The starting design was a 120-residue nanobody (VHH) that lay with its CDR3 along a strand of the target, a lasso peptide biosynthesis PqqD family chaperone from Micromonosporaceae.

Target: MTLRLHDDIVLNETEYGAVLLNQRRGTYWQLNPTGTAIIKAMLENDDVEATAKVLAERFDVDFERACQDVRSLVAEMQAAGAFR

Starting nanobody: QVQLQESGGGLVQAGGSLRLSCAASGSSISLYRMGWYRQAPGKEREQVAGISSGGSIYYADSVKGRFTISRDNDTVYLQMNSLKPEDTAVYYCAAERLRVSPFILAALYWGQGTQVTVSS

Predicted structure:
């Protein structure tokens, strides 16, 4: 099972992170660099612990906090309707 | 996860009045900047009114003096008086917020729209 964006939603990388845009409705979410890294990695691998390990190394943060952040952001975007 | 639903549109004669309502659900809109937008066929969507979380109000020049925006808890209103045929459009409610969460810098949500038709 792979985490996938809703059919109407695209992720566009920016110099500030990324924007997820629902092209049909115009709804959007602007992510910062850390949030962008989380969402991109989860879309590629749907693996909280692997994603958190990359975050912990790249951003020099505690692994357990990184896991919490990954789960929290994915849950927030799921509730907002970003994923199928 | 803000869901917006407009109501109050319809057919009205020029010079008449309508009051649009926008009900928010899912999450509180107390920290959101709310706006009313309209889109006529073949035209770009334009903002006609806005109200910040702190109560600052904006009106487009084309509606100043005729339209009044207000908010009450999780509902936003647009009172439209002295309507003209050129006000004919689909009217959309929108909610925008900055600093949504640690990783989400901004979010924008749209309602589904309500048709306003002003006959001459």
């Amino acid at each position: 099972m792979t985490l996938r964006l809703h059919d109407d939603i695209v992720l566009n990388e920016t110099e500030y992170g990324a924007v997820l845009l629902n092209q049909r409705r115009g709804t959007y979410w602007q992510l910062n660099p850390t949030g962008t890294a989380i969402i991109k990695a989860m879309l590629e691998n749907d693996d909280v612990e692997a994603t958190a390990k990359v975050l912990a190394e790249r951003f020099d943060v505690d692994f357990e906090r990184a896991c919490q952040d990954v789960r929290s952001l994915v849950a927030e975007m799921q509730a907002a309707g970003a994923f199928r | 996860q803000v869901q917006l639903q407009e109501s109050g549109g319809g057919l009205v004669q020029a010079g008449g009045s309508l009051r649009l309502s926008c009900a928010a659900s899912g999450s509180s809109i107390s920290l959101y900047r709310m706006g009313w937008y309209r889109q006529a066929p073949g035209k770009e969507r334009e903002q006609v009114a806005g109200i910040s979380s702190g109560g600052s109000i904006y009106y487009a020049d084309s509606v100043k003096g005729r339209f009044t925006i207000s908010r009450d808890n999780d509902t936003v209103y647009l009172q439209m008086n002295s309507l003209k045929p050129e006000d004919t459009a689909v009217y959309y409610c929108a909610a925008e917020r900055l600093r949504v969460s640690p990783f989400i810098l901004a979010a924008l949500y749209w309602g589904q729209g309500t048709q306003v038709t002003v006959s001459s």

The backbone of binder residues 102 to 108 made hydrogen bonds with target Y28, Q30 and N32, much like an added sheet strand. Binder F103 and I104 reached toward the neighbouring helices, while Y109 rested on target T27 and W29. Numbering runs sequentially along each chain, not by an antibody scheme. Every structure and binding outcome here was computed, not measured.

## Variant 1: E96A, F103W

Binder E96 had hydrogen-bonded to target Y28, and F103 had sat among target T34, G35, I38, D69 and L73. With both mutations in place, predicted binding rose, and this became the current lead. A96 made no steady contact, while W103 kept the backbone bond to target N32 and traded I38 for S72. The glutamate's bond was apparently dispensable, though either mutation could have supplied the gain.

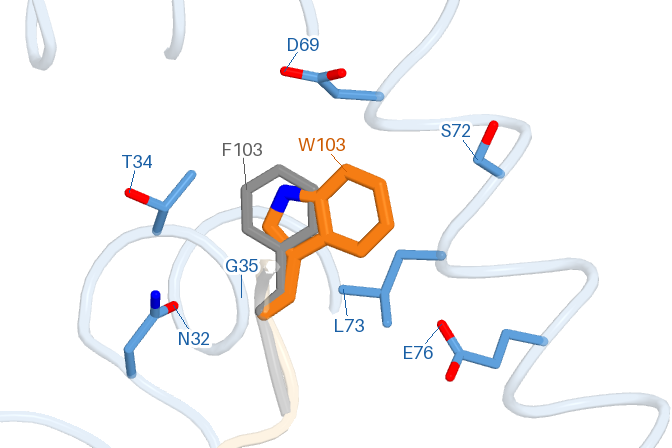
F103W beside target N32, T34, D69, S72 and L73, with the old side chain gray, the new one orange and target residues blue. In every panel, a dashed line is a polar contact in that particular model; the text goes by what most predictions agree on, which may be fewer bonds.

## Variant 2: I104D, A106T, Y109S

I104 had touched target W29, L73, E76 and M77, A106 had paired with target Q30, and Y109 had covered T27 and W29. The prediction classed this mutant as strongly affinity-reducing. No reliable pose emerged. A carboxylate among hydrophobic residues and near target E76 was a plausible culprit.

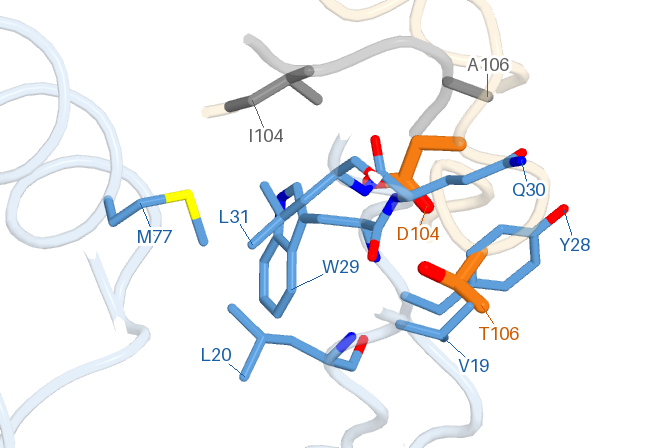
I104D and A106T overlaid on the lead's pose, near target Y28, W29, Q30 and M77.

## Variant 3: W103F, I104V, L105I

W103 had occupied the site between target T34 and L73, I104 had stretched from target W29 to the helix, and L105 had lain across Q30, L31 and N32. The variant was predicted to be affinity-enhancing and became the current lead, retaining E96A. The restored F103 gave up target S72, V104 touched only W29, and I105 only Q30. Fewer contacts hardly explained a gain, but β-branched residues may have favored the extended backbone.

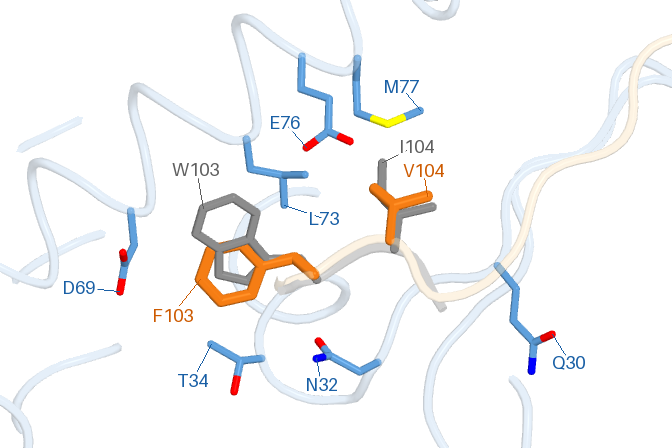
W103F and I104V with target N32, T34, D69, L73 and M77.

## Variant 4: S101P, Y109F

S101 had hydrogen-bonded to target E76, and Y109 to target W29. The mutations severely compromised predicted affinity. The nanobody could not be placed with confidence. Each mutation removed a hydroxyl, and proline also restricted the backbone, so lost bonds or a distorted loop could have been responsible.

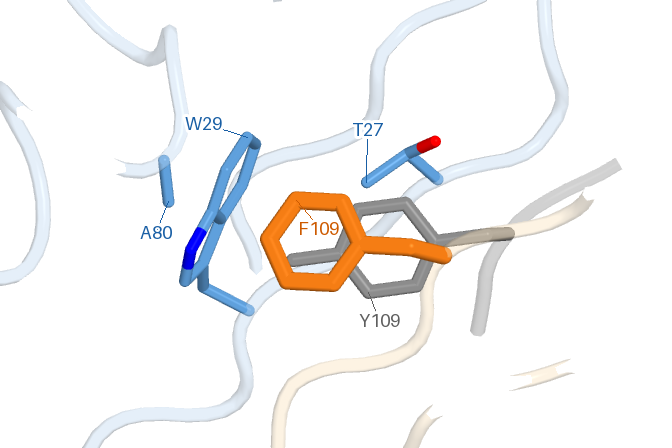
Y109F beside target T27, W29 and A80.

## Variant 5: V104I, I105Y, L108G

V104, I105 and L108 had rested on target W29, Q30 and Y28, respectively. With these mutations in place, modelled binding fell sharply. I104 moved to target L31 and L73, Y105 spread over Q30 to N32, and G108 kept only its backbone bond. Binder W110 shifted onto target Y28, and the hydrogen bonds from S101 and Y109 disappeared, suggesting an unfavorably reseated loop.

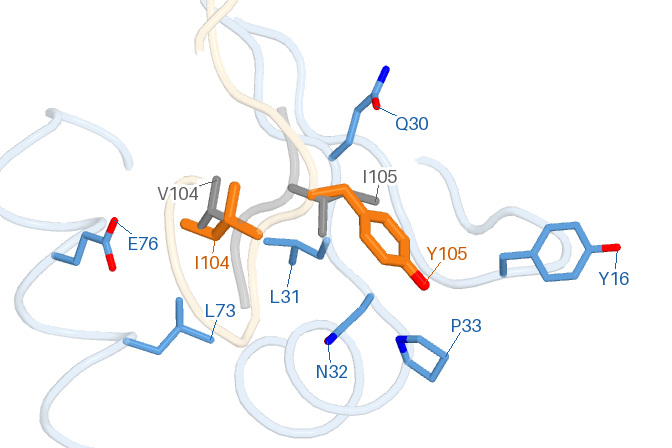
V104I and I105Y with target Q30, L31, N32 and L73.

## Variant 6: L98K, Y109V

L98 had made no steady target contact, whereas Y109 had touched target T27 and hydrogen-bonded to W29. The mutant was computed to be affinity-enhancing and became the current lead. K98 also stayed off the target, and V109 touched only T27. New hydrogen bonds joined binder Q1 to the target A80 backbone, and the binder W110 backbone to target T27. The smaller valine may have let its neighbours settle closer, although lysine could have contributed indirectly.

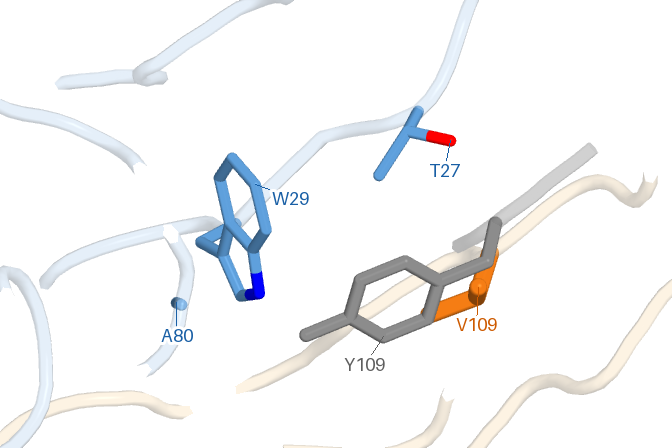
Y109V beside target T27, W29 and A80.

## Variant 7: A106G, A107R, L108I

A106 and L108 had paired with target Q30 and Y28, while A107 had grazed Y28 and W29. This variant came out as strongly affinity-lowering in the prediction. It gave no dependable pose. Glycine may have loosened the paired strand, or arginine may have crowded it.

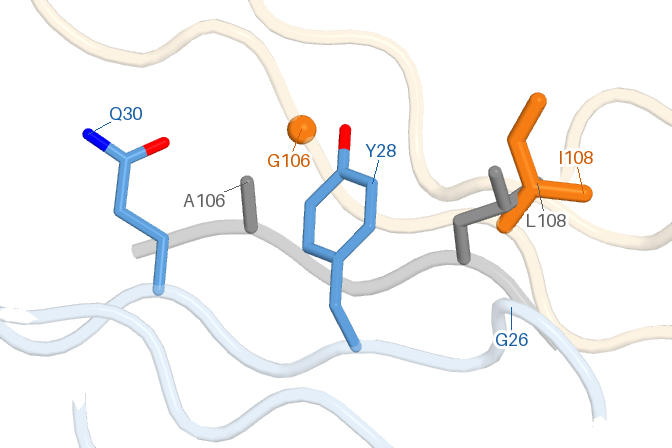
L108I and A106G overlaid on the lead's pose, near target G26, Y28 and Q30.

## Variant 8: F103I, V104A

F103 had nestled against target T34, G35, D69 and L73, and V104 against W29. The mutations greatly weakened predicted affinity. The binding geometry was left uncertain, but shrinking adjacent hydrophobic side chains probably removed too much of the loop's anchor.

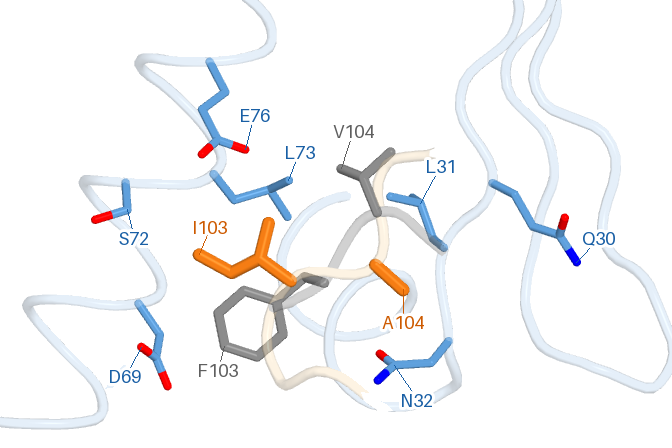
F103I and V104A with target L31, N32, D69 and L73.

## Variant 9: I105F, V109F

In the current lead, I105 touched target Q30 and N32, and V109 touched T27. With both phenylalanines in place, computed binding dropped steeply. Yet F105 added target L31, F109 added W29, and the backbone pairing survived. The contacts did not explain the loss, though it fitted a possible benefit from β-branching.

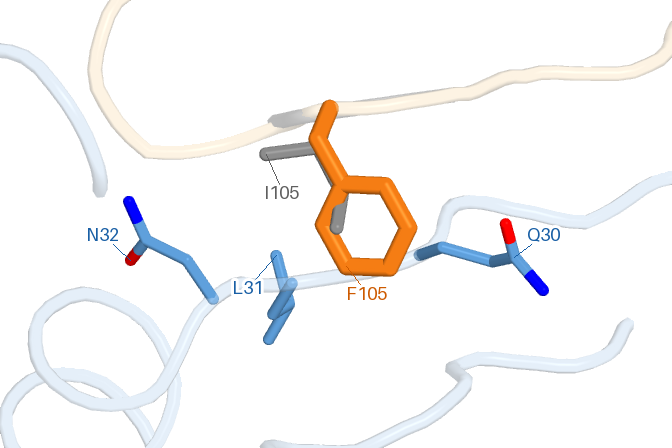
I105F beside target Q30, L31 and N32.

## Variant 10: A107Q, L108I

A107 had only brushed target Y28 and W29, while L108 had both paired with and leaned on Y28. The predicted classification was strongly affinity-reducing. Q107 now lay against target W29, I108 kept leucine's contacts, and binder Q1 lost its bond to target A80. These modest shifts left the large loss mostly unexplained, although space at 107 may have been tight.

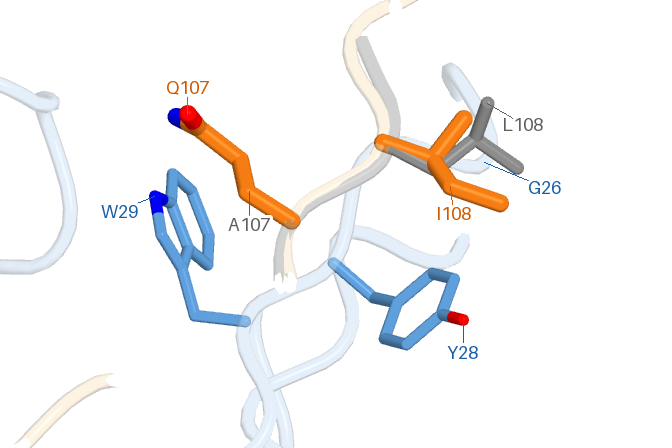
L108I and A107Q with target G26, Y28 and W29.

## Variant 11: F103R, L108F

F103 had filled the site between the target helices, and L108 had covered target Y28. The variant was modelled as strongly affinity-lowering. R103 formed a salt bridge with target D69 but lost T34, while F108 stayed on Y28. The ion pair may not have repaid the cost of partly burying a charge, though F108 could have shared the blame.

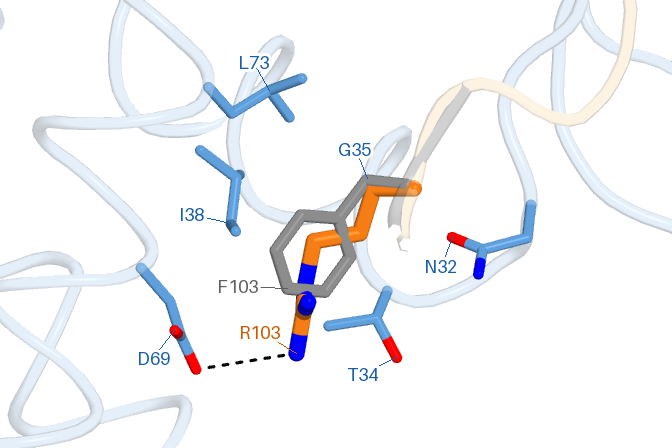
F103R among target T34, G35, D69 and L73.

## Variant 12: S101A, I105S

S101 had bonded to target E76, and I105 had lain over target Q30 and N32. The mutations badly compromised expected affinity. No convincing pose was found. Alanine could not make the side-chain hydrogen bond, and serine offered less nonpolar surface and strand preference than isoleucine, so either might have mattered.

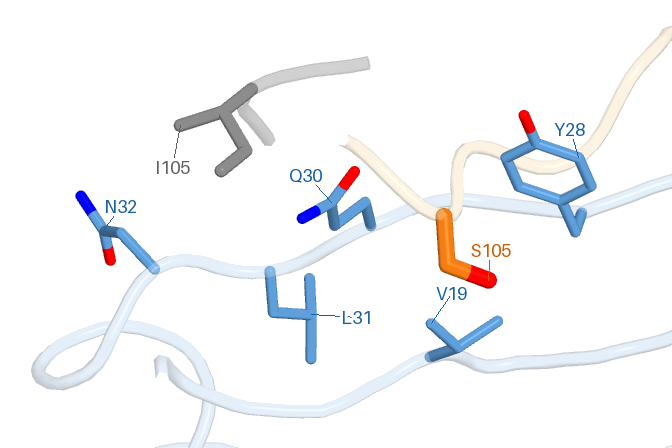
I105S overlaid on the lead's pose, near target Q30, L31 and N32.

## Variant 13: P102Q, L108H

The P102 backbone had bonded to target N32, and L108 had paired with and covered Y28. With both mutations in place, predicted binding stayed about level, and the current lead was kept. Both new residues reproduced the old contacts. Position 102 apparently worked through its backbone, and histidine's ring seemed an adequate partner for the tyrosine.

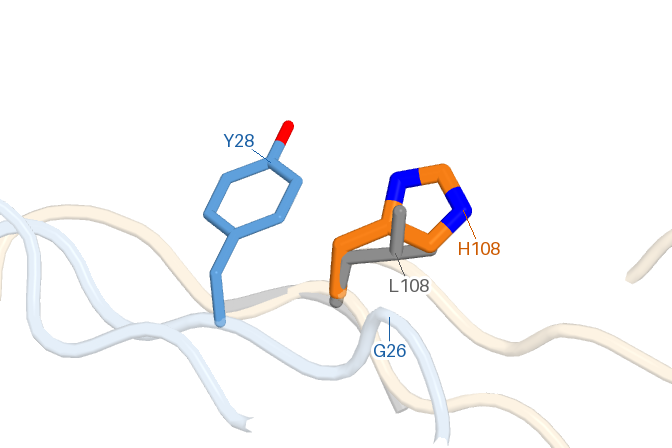
L108H beside target G26 and Y28.

## Variant 14: A106G, L108G

A106 and L108 had paired with target Q30 and Y28. The prediction classed the double glycine mutant as strongly affinity-reducing. Both pairings persisted, but 108 lost its packing on target Y28. Binder W110 moved onto that tyrosine, as in variant 5, and lost its bond to target T27. Missing bulk and a floppier strand were likely costs.

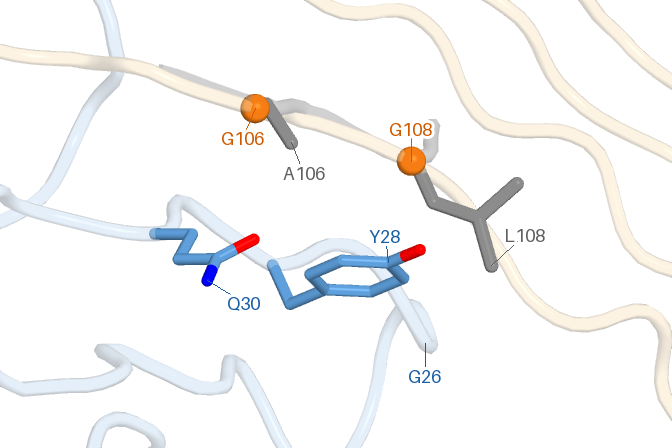
L108G and A106G with target G26, Y28 and Q30.

## Variant 15: V104L, L108F, V109Y

V104, L108 and V109 had touched target W29, Y28 and T27, respectively. The variant was predicted to be affinity-lowering, though not drastically. L104 added target L31, E76 and M77, F108 held Y28, and Y109 regained its bond to W29. Binder W110 lost its bond to target T27, reversing a gain of variant 6 and suggesting that tyrosine at 109 hindered it.

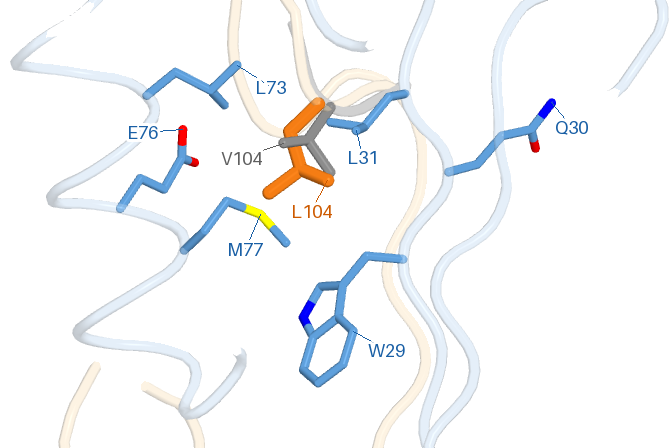
V104L among target W29, L31, E76 and M77.

## Variant 16: V100T, A106P

V100 had scarcely reached target E76, while A106 had paired with Q30. The mutations cut predicted affinity severely. No trustworthy pose resulted. Proline was the likelier cause, since it lacks the amide hydrogen used in strand pairing.

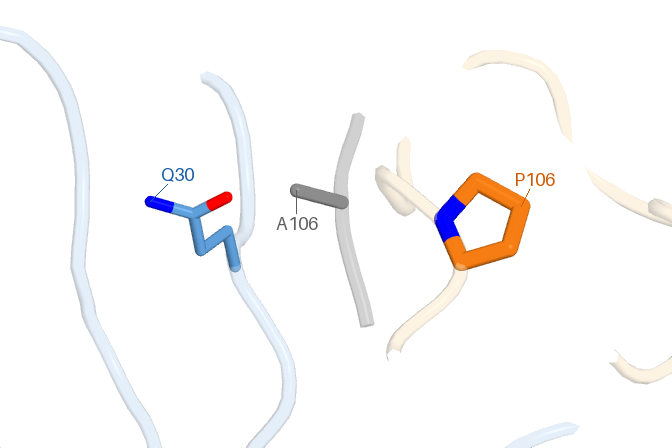
A106P beside target Q30.

## Variant 17: V100Q, F103P

V100 had skimmed target E76, and F103 had paired with target N32 while setting its ring between the helices. With these mutations in place, modelled binding fell sharply. The complex had no well-defined pose, probably because proline removed both the ring and the backbone amide hydrogen.

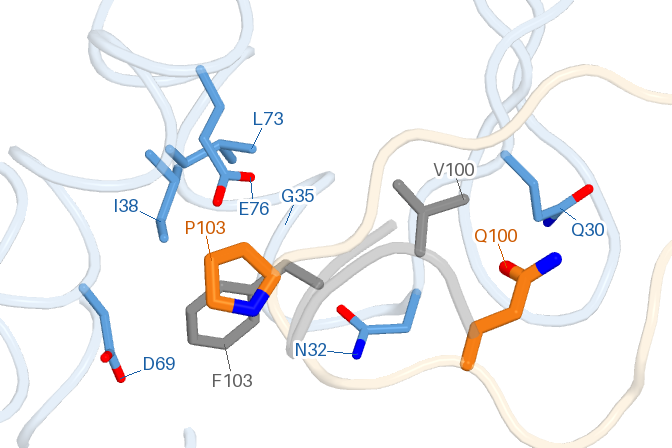
F103P and V100Q with target N32, D69, L73 and E76.

## Variant 18: F103N, A106L, V109L

F103 had touched target T34, G35, D69 and L73, A106 had paired with Q30, and V109 had rested on T27. The mutant was computed to be affinity-reducing. N103 gained a hydrogen bond to target N32 but lost D69, L106 reached Y28, and L109 switched to W29. Binder Q1 lost its bond to target A80. The new contacts perhaps failed to offset that loss and the missing ring.

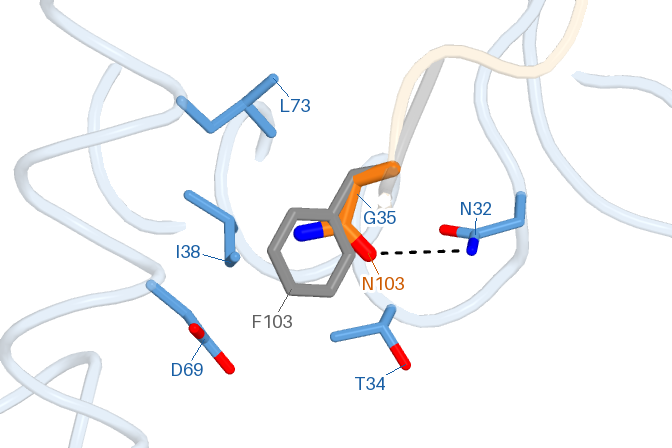
F103N among target N32, T34, G35 and L73.

## The final design and what the target favored

Variant 6 was the best overall, with a confidently modelled interface and far better predicted binding than the start. It carried E96A, L98K, I104V, L105I and Y109V.

Final nanobody: QVQLQESGGGLVQAGGSLRLSCAASGSSISLYRMGWYRQAPGKEREQVAGISSGGSIYYADSVKGRFTISRDNDTVYLQMNSLKPEDTAVYYCAAARKRVSPFVIAALVWGQGTQVTVSS

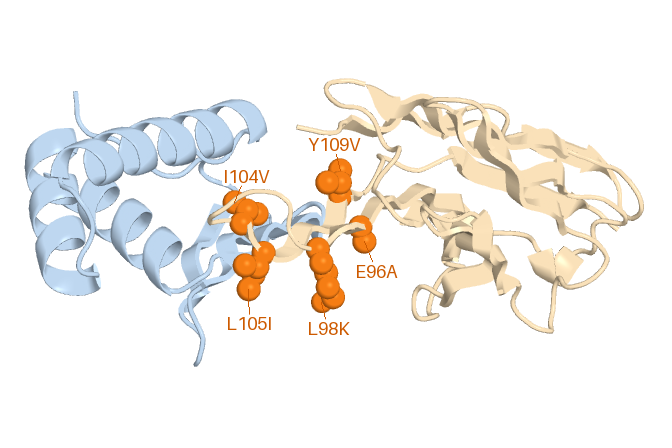
The whole final complex, with the target pale blue, the binder pale orange and side chains that differ from the start as orange spheres.

Every variant combined mutations, so preferences at single positions remained inferences. Above all, the predictions favored an extended CDR3 whose backbone at 103, 105, 106 and 108 paired with target N32, Q30 and Y28. They favored an aromatic ring at binder 103, phenylalanine or tryptophan, between the target helices, and serine at 101 to bond with target E76.

Along the binder strand, the preferred pattern was compact β-branched residues at 104, 105 and 109, alanines at 106 and 107, and a side chain at 108 to cover target Y28. Leucine served there and histidine appeared tolerated, whereas isoleucine and phenylalanine occurred only in variants that fared worse.

The predictions argued against glycine or proline within binder 103 to 108, charge at 103 or 104, and bulk added simply to touch more of the target. Extra contacts, even a salt bridge, repeatedly came with weaker predicted binding.